The target is a thioredoxin domain-containing protein from Clostridium: MEEIKNINYIENTIRDNSMVLIYFSSNEKCNVCTTLKDKVNVIGEKYNIKVFNVNIDNFKEASGRYNIFTVPTTLFYIEGKEILREGRYTSLMEFEEKIKRYCDLYGDISK

The starting minibinder is: NPIESEEDFEEFLEEYKEGAEKRGLSEENARKVVRLFKEILKRNGIGYGDAEILLNSFDLIVKKLIKRVLAQ

The predicted pose of the binder on its target:
């Protein structure tokens, strides 16, 4: 999972990919972020969705720009639109189920 | 606001059809978009209890389907 340290790169990633997951994390404020990061990365690989990490410890501009009030927070974008926003309290099973349904639907409407 | 019945869904689609016509789609093409929308939801097992998916995906679905209908 590649880490993004620049606002313009986040915006370019959202624009340039049909689907993308953006994982907001903190080393200083989030003990579980490393474990959940690995699990989100596995979901991205399973559904062929690029996954990027944004560490907010020294990047408060990103947390302000995307309204990130708690970490971890995962944003899912389809064609530049924020489709899902999930925090630490959403089960990974529920999260993956939503991702799968959106992927199936997106594949169907894109043909 | 949630779509809980077939009647709620039909009202939702009628409002959409009117909006599409105001955006320049012919009445015929708006009807084709609605028909294709229903077929896609059925094919993907998206029922009336799936309001979150419908609401979050609505603009994306509509945009893609309008493009498909205009291309024939």
């Amino acid at each position: 999972m590649e880490e993004i340290k620049n606002i313009n790169y986040i915006e370019n990633t959202i624009r340039d990919n049909s689907m993308v997951l953006i994982y907001f994390s903190s080393n200083e404020k989030c003990n579980v972020c490393t474990t959940l990061k690995d699990k989100v990365n596995v979901i991205g690989e399973k559904y062929n969705i690029k996954v990027f990490n944004v560490n907010i410890d020294n990047f408060k501009e990103a947390s302000g720009r995307y309204n990130i009030f708690t970490v971890p927070t995962t944003l899912f974008y389809i064609e530049g639109k924020e489709i899902l926003r999930e925090g630490r309290y959403t089960s990974l099973m529920e999260f993956e189920e939503k991702i799968k349904r959106y992927c199936d639907l997106y594949g169907d409407i894109s043909k | 606001n949630p779509i809980e019945s077939e009647e709620d869904f039909e009202e939702f689609l009628e409002e959409y059809k009117e909006g599409a016509e105001k955006r320049g789609l012919s009445e015929e093409n708006a009807r084709k978009v609605v028909r294709l929308f229903k077929e896609i939801l059925k094919r993907n097992g998206i029922g009336y209890g799936d309001a979150e998916i419908l609401l979050n995906s609505f603009d994306l679905i509509v945009k893609k389907l309008i493009k498909r209908v205009l291309a024939q």

Every structure and outcome here is predicted by a model, not observed in an experiment.

## Round 1

I'm thinking about methionine in place of the binder's Ile40, alanine in place of Arg43 and arginine in place of Glu52. Worth it?

Probably not; binding is predicted to fall, so the starting design remains the baseline. Met40 keeps the old packing in helix 2, but Ala43 and Arg52 give up salt bridges to the target's Asp108 and Lys98, and the binder shifts. The lost charge pairs are a plausible cause.

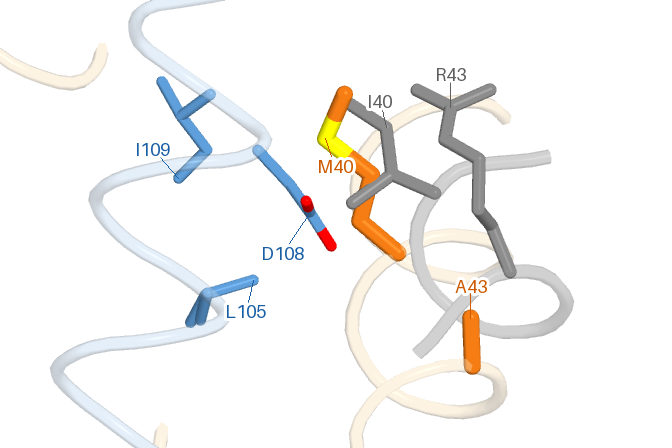
Methionine replaces Ile40 and alanine replaces Arg43 near the target's Leu105, Asp108 and Ile109, with old side chains gray, new ones orange and target residues blue. These views use one predicted model apiece and draw its polar contacts as dashes; the description keeps to bonds found in a majority of the models.

## Round 2

Suppose someone puts glutamine in place of the binder's Asn44 and threonine in place of Ser57. Is that an upgrade?

Yes, a predicted upgrade, and both swaps enter the baseline. The longer Gln44 keeps its contacts with the target's Leu105 and Asp108 and also reaches Asp104. In helix 3, Thr57 rests against the target's Tyr102 and Leu105, which serine only grazes. Each adds one carbon, perhaps filling spare room.

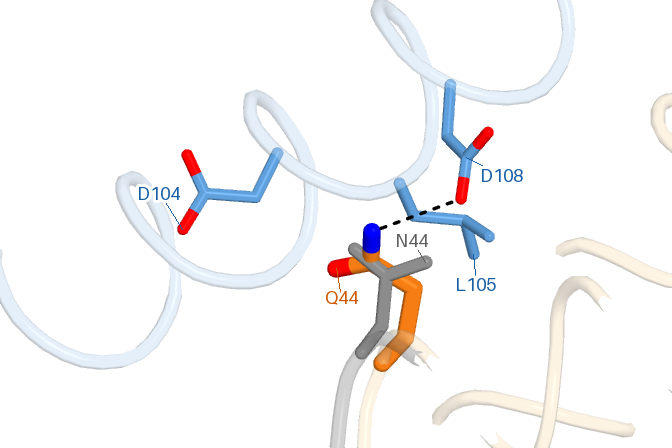
Glutamine replaces Asn44 beside the target's Asp104, Leu105 and Asp108.

## Round 3

Is it true, as my colleague thinks, that the binder does worse with glutamate in place of both Gly45 and Arg68, and aspartate in place of Glu52?

Yes, predicted binding is far weaker. Glu68 loses arginine's hydrogen bonds to the target backbone at Asp108, Ile109 and Lys111. Glu45 keeps the loop's backbone bond to the target's Arg101, and position 52, now marginal in the baseline, stays so. Added negative charge near the target's Asp108 may contribute.

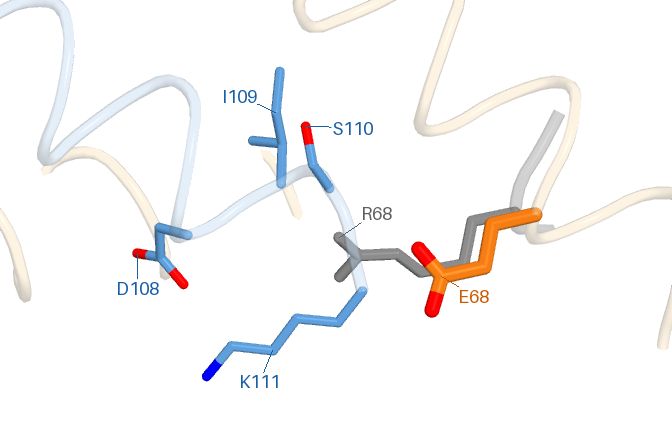
Glutamate replaces Arg68 near the target's Asp108, Ile109, Ser110 and Lys111.

## Round 4

How about leucine in place of the binder's Asp50, valine in place of Ile53 and glutamate in place of Leu55? Worth trying?

Probably not; weaker binding is expected. In the loop, Leu50 touches the target's Arg101 but cannot form aspartate's salt bridge, and the binder's Gly45 loses its bond to that arginine. The shorter Val53 no longer reaches the target's Leu105. Position 55 has little contact to lose.

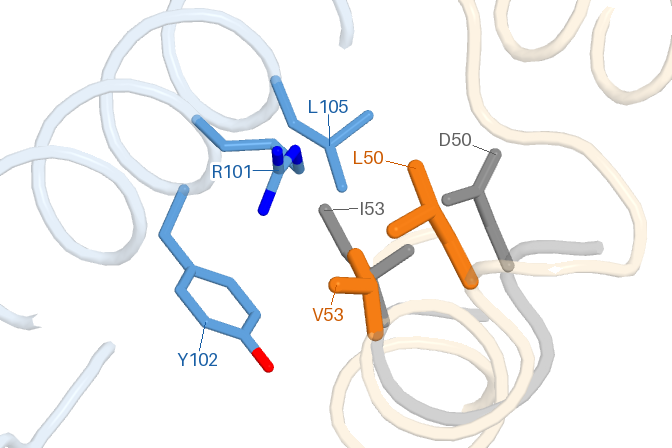
Valine replaces Ile53 and leucine replaces Asp50 near the target's Arg101, Tyr102 and Leu105.

## Round 5

Would threonine in place of Ile46, phenylalanine in place of Asp50 and leucine in place of Ile61 upgrade the binder?

No, it is a steep predicted downgrade, with no reliable placement on the target. In the baseline, both isoleucines cover the target's Leu105, and Asp50 pairs with its Arg101. Disturbing the nonpolar cover and the charge pair together may be too much.

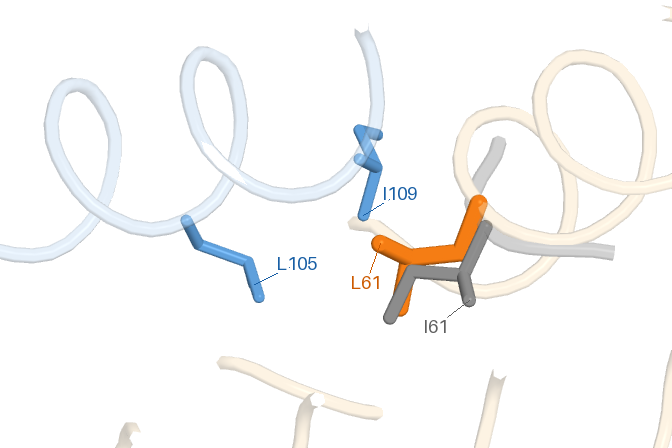
Leucine replaces Ile61 near the target's Leu105 and Ile109.

## Round 6

My colleague expects poorer binding with isoleucine in place of the binder's Arg43 and arginine in place of Glu52. Do you agree?

Yes, modelled binding is much poorer, and the binder's position becomes uncertain. Isoleucine cannot reproduce the salt bridge to the target's Asp108, while Arg52 would bring positive charge near the target's Lys98. Either could be responsible.

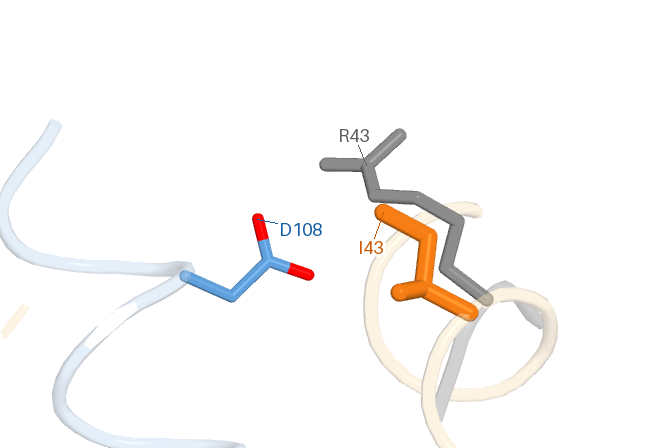
Isoleucine replaces Arg43 near the target's Asp108, with the variant overlaid on the baseline pose.

## Round 7

I'm considering lysine in place of the binder's Arg43, phenylalanine in place of Gln44 and glutamine in place of Glu52. Worth it?

Probably not; a drop in binding is predicted. Lys43 preserves the salt bridge to the target's Asp108, but Phe44 can only lean on that residue, without glutamine's hydrogen bond. The bridge from the binder's Asp50 to the target's Arg101 also disappears. The new packing seems not to repay these polar losses.

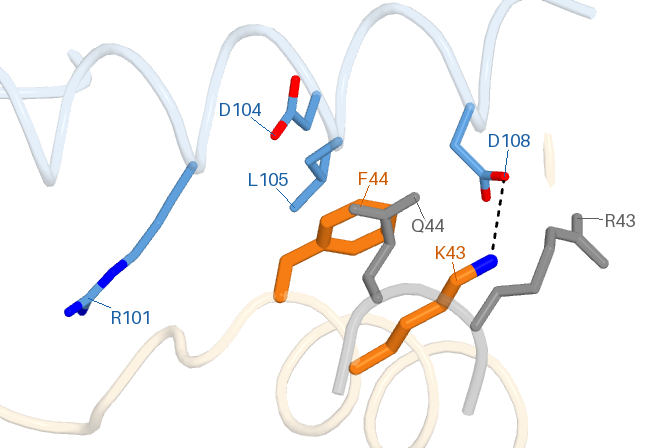
Phenylalanine replaces Gln44 and lysine replaces Arg43 near the target's Arg101, Asp104, Leu105 and Asp108.

## Round 8

Suppose the binder gets leucine in place of Arg43 and alanine in place of Glu52. Is that a step up?

No, computed binding takes a large step down, and no dependable complex emerges. Since Glu52 only brushes the target in this baseline, losing the salt bridge from Arg43 to the target's Asp108 is the likelier cause, though neither swap is tested alone.

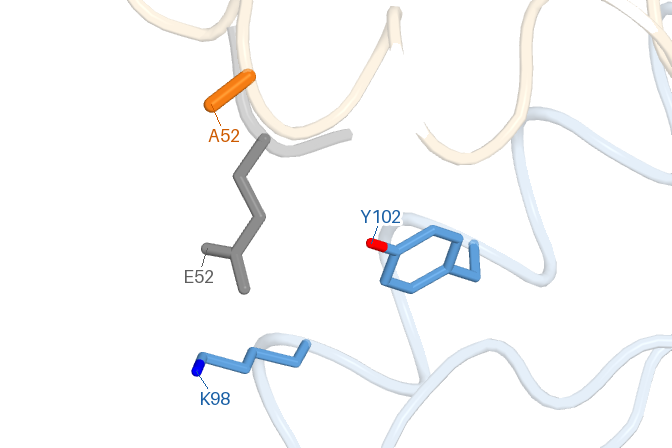
Alanine replaces Glu52 near the target's Lys98 and Tyr102, with the variant overlaid on the baseline pose.

## Round 9

Does the binder lose affinity, as my colleague suspects, with asparagine in place of Leu55, isoleucine in place of Leu60 and threonine in place of Ile61?

No, it is predicted to bind more strongly, and all three helix 3 swaps join the baseline. Ile60 holds the target's Ile78, Glu79 and Tyr106 but releases Ile109; Thr61 holds the target's Ile109 but releases Leu105. Asn55 stays peripheral. The binder's Lys64 gains contact with the target's Tyr106, yet the contacts do not clearly explain the improvement.

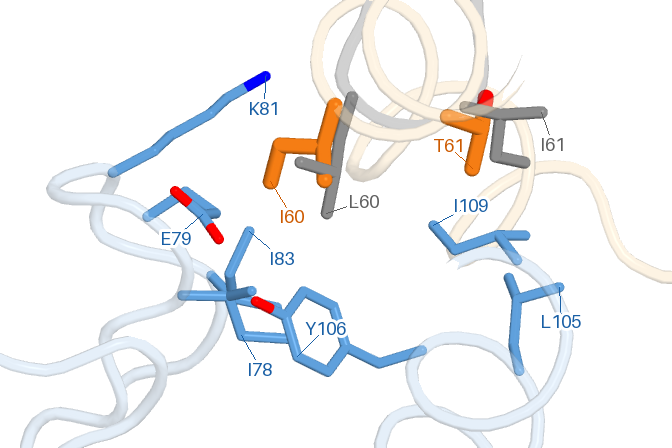
Isoleucine replaces Leu60 and threonine replaces Ile61 near the target's Ile78, Glu79, Leu105, Tyr106 and Ile109.

## Round 10

Is it worth putting aspartate in place of the binder's Ile40 and tyrosine in place of Arg68?

Probably not; predicted binding falls sharply, leaving no trustworthy bound arrangement. Ile40 lies against the target's Asp108 and Ile109, where aspartate would meet a like charge and a greasy side chain. Tyrosine may also forfeit arginine's hydrogen bond to the target backbone.

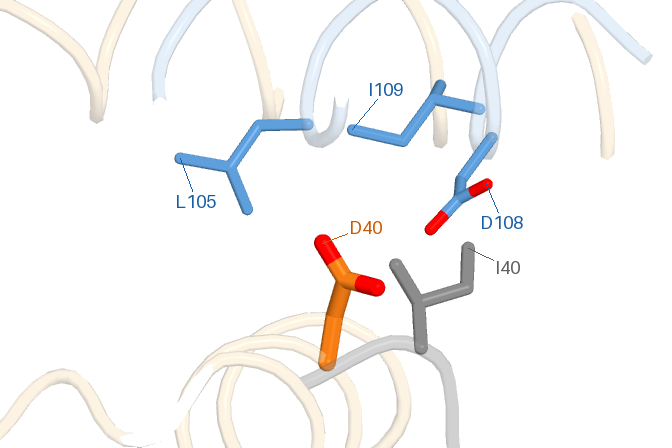
Aspartate replaces Ile40 near the target's Leu105, Asp108 and Ile109.

## Round 11

Suppose someone puts threonine in place of the binder's Glu52 and lysine in place of Arg68. An upgrade?

No, the prediction is more of a wash, and the baseline stands. Glu52 is again paired with the target's Lys98 in this baseline, and threonine drops that bridge. Lys68 bonds to the target backbone at Ile109 and Lys111 instead of Asp108, suggesting that another long, positive side chain can serve here.

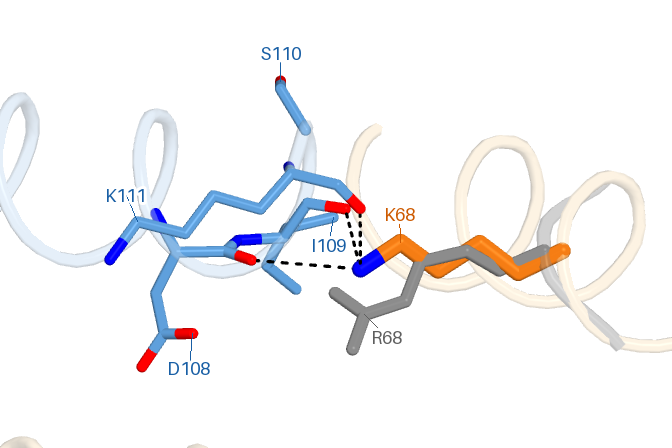
Lysine replaces Arg68 near the target's Asp108, Ile109, Ser110 and Lys111.

## Round 12

My colleague thinks arginine in place of Lys22 and glutamate in place of Arg35 weaken the binder. Is that true?

No, stronger binding is predicted, and both swaps carry forward. Neither position, in helices 1 and 2 respectively, touches the target consistently before or after. The contacts offer no explanation, though an effect on the binder's own fold or charge is possible.

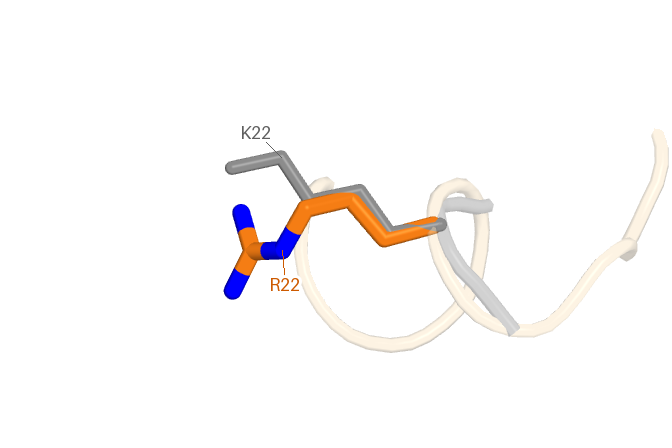
Arginine replaces Lys22, with no target residue close enough to be drawn.

## Round 13

What about phenylalanine in place of the binder's Glu52 and glutamate in place of Asn56? Worthwhile?

Probably not; binding is expected to weaken. Asn56 hydrogen-bonds to the target's Tyr102 and the backbone of its Ile83. Glu56 loses both, keeping only a backbone bond to the target's Lys81, perhaps because a carboxylate cannot donate hydrogen bonds as an amide does. Phe52 also sacrifices the bridge to the target's Lys98.

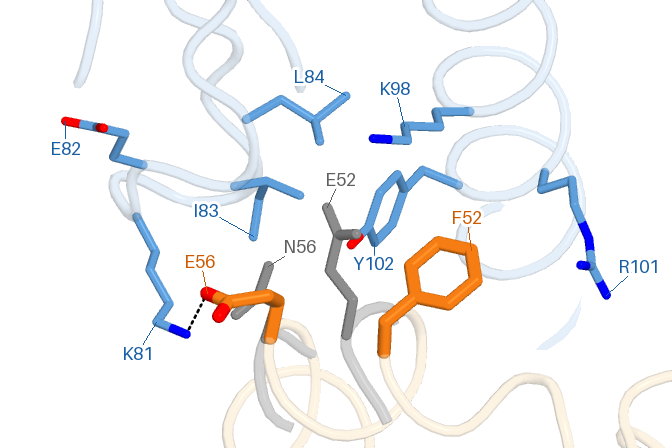
Glutamate replaces Asn56 and phenylalanine replaces Glu52 near the target's Lys81, Ile83, Lys98 and Tyr102.

## Round 14

Would glutamine in place of Ile46 and leucine in place of Asn56 be an upgrade for the binder?

No, a major downgrade is predicted, with no convincing fit to the target. Glutamine would set a polar group against the target's Leu105, and leucine lacks the amide for bonding to the target's Ile83 and Tyr102. Both look like chemical mismatches.

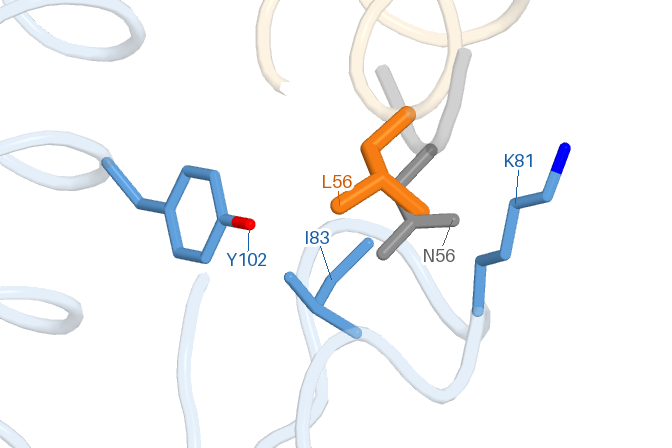
Leucine replaces Asn56 near the target's Lys81, Ile83 and Tyr102.

## Round 15

Is binding poorer, as my colleague believes, with threonine in place of the binder's Ile40, glutamine in place of Asp50 and tyrosine in place of Ile60?

Yes, it is predicted to be poorer. Thr40 and Tyr60 keep their predecessors' partners, but neutral Gln50 hardly meets the target's Arg101, and the binder's Glu52 parts from the target's Lys98. The missing salt bridges are the most visible explanation.

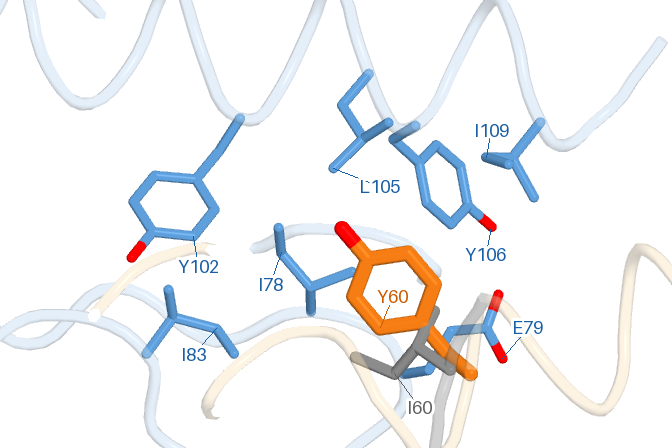
Tyrosine replaces Ile60 near the target's Ile78, Glu79 and Tyr106.

## Round 16

I'm weighing serine in place of the binder's Ile46, leucine in place of Ile60 and valine in place of Leu65. Worth it?

Probably not; a large fall in binding is predicted. Ser46 trades packing against the target's Leu105 for a hydrogen bond to its Arg101, and Val65 scarcely reaches the target's Ile109. Leu60 stays well packed, but the binder's Gly45 and Asn56 lose bonds to the target's Arg101 and Ile83. Thinner nonpolar cover may loosen the interface.

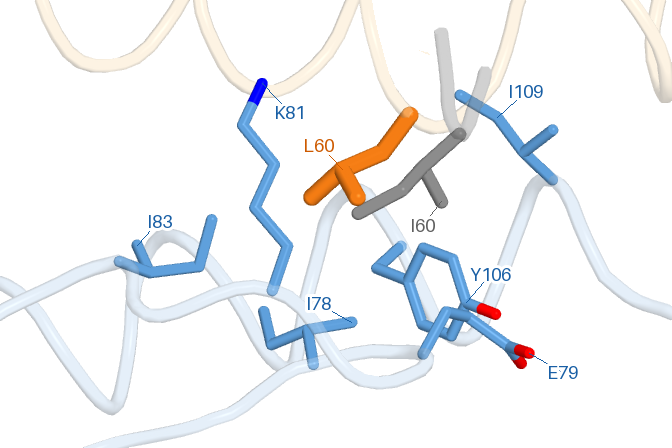
Leucine replaces Ile60 near the target's Ile78, Lys81, Ile83 and Tyr106.

## Round 17

Suppose the binder has tyrosine in place of Ile46 and glutamine in place of Ile53. Is that an upgrade?

No, it is a severe predicted downgrade, and the binder cannot be placed with confidence. Both isoleucines sit against the target's Leu105, and Ile53 also meets its Arg101 and Tyr102. A bulky ring and a polar amide together probably suit this patch poorly.

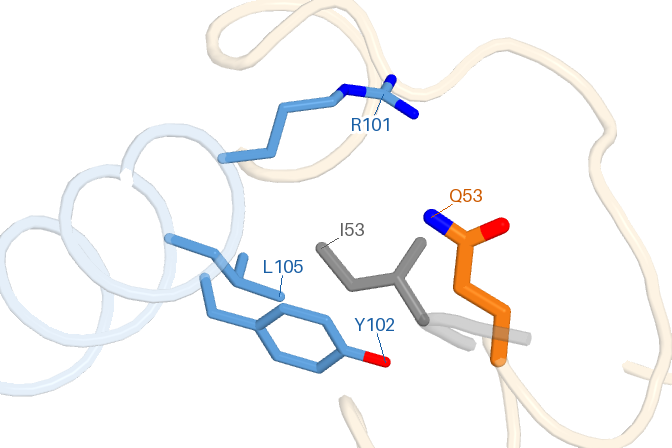
Glutamine replaces Ile53 near the target's Arg101, Tyr102 and Leu105, with the variant overlaid on the baseline pose.

## What does this target want from a binder?

The best design comes from round 12 and is predicted to bind far better than the start. It carries Arg22, Glu35, Gln44, Asn55, Thr57, Ile60 and Thr61: NPIESEEDFEEFLEEYKEGAERRGLSEENARKVVELFKEILKRQGIGYGDAEILNNTFDITVKKLIKRVLAQ

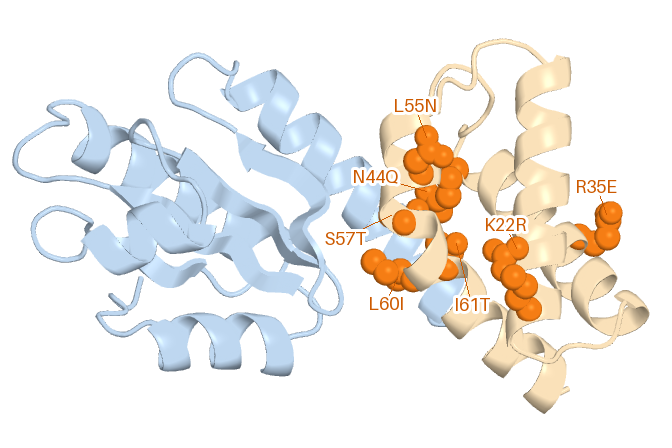
The final complex shows the target in pale blue and the binder in pale orange, with side chains changed from the start as orange spheres.

The predictions favor compact packing along the target helix bearing Tyr102, Leu105, Tyr106 and Ile109. The binder supplies it through nonpolar Ile40, Ile46, Ile53, Ile60 and Leu65, with small threonines at 57 and 61.

Around that patch, they favor matched polar partners: a positive residue at binder position 43 and glutamine at 44 for the target's Asp108, aspartate at 50 for its Arg101, and asparagine at 56 for its Tyr102 and Ile83 backbone. The binder's Lys64 pairs with the target's Glu79, and arginine or lysine at 68 bonds to the target's terminal backbone. The bridge from the binder's Glu52 appears more dispensable.

The predictions disfavor designs that remove the binder's charge at 43 or 50, put acids at 40 or 68, make 46 or 53 polar, or replace Asn56. Because the swaps all come in groups, each preference remains an inference.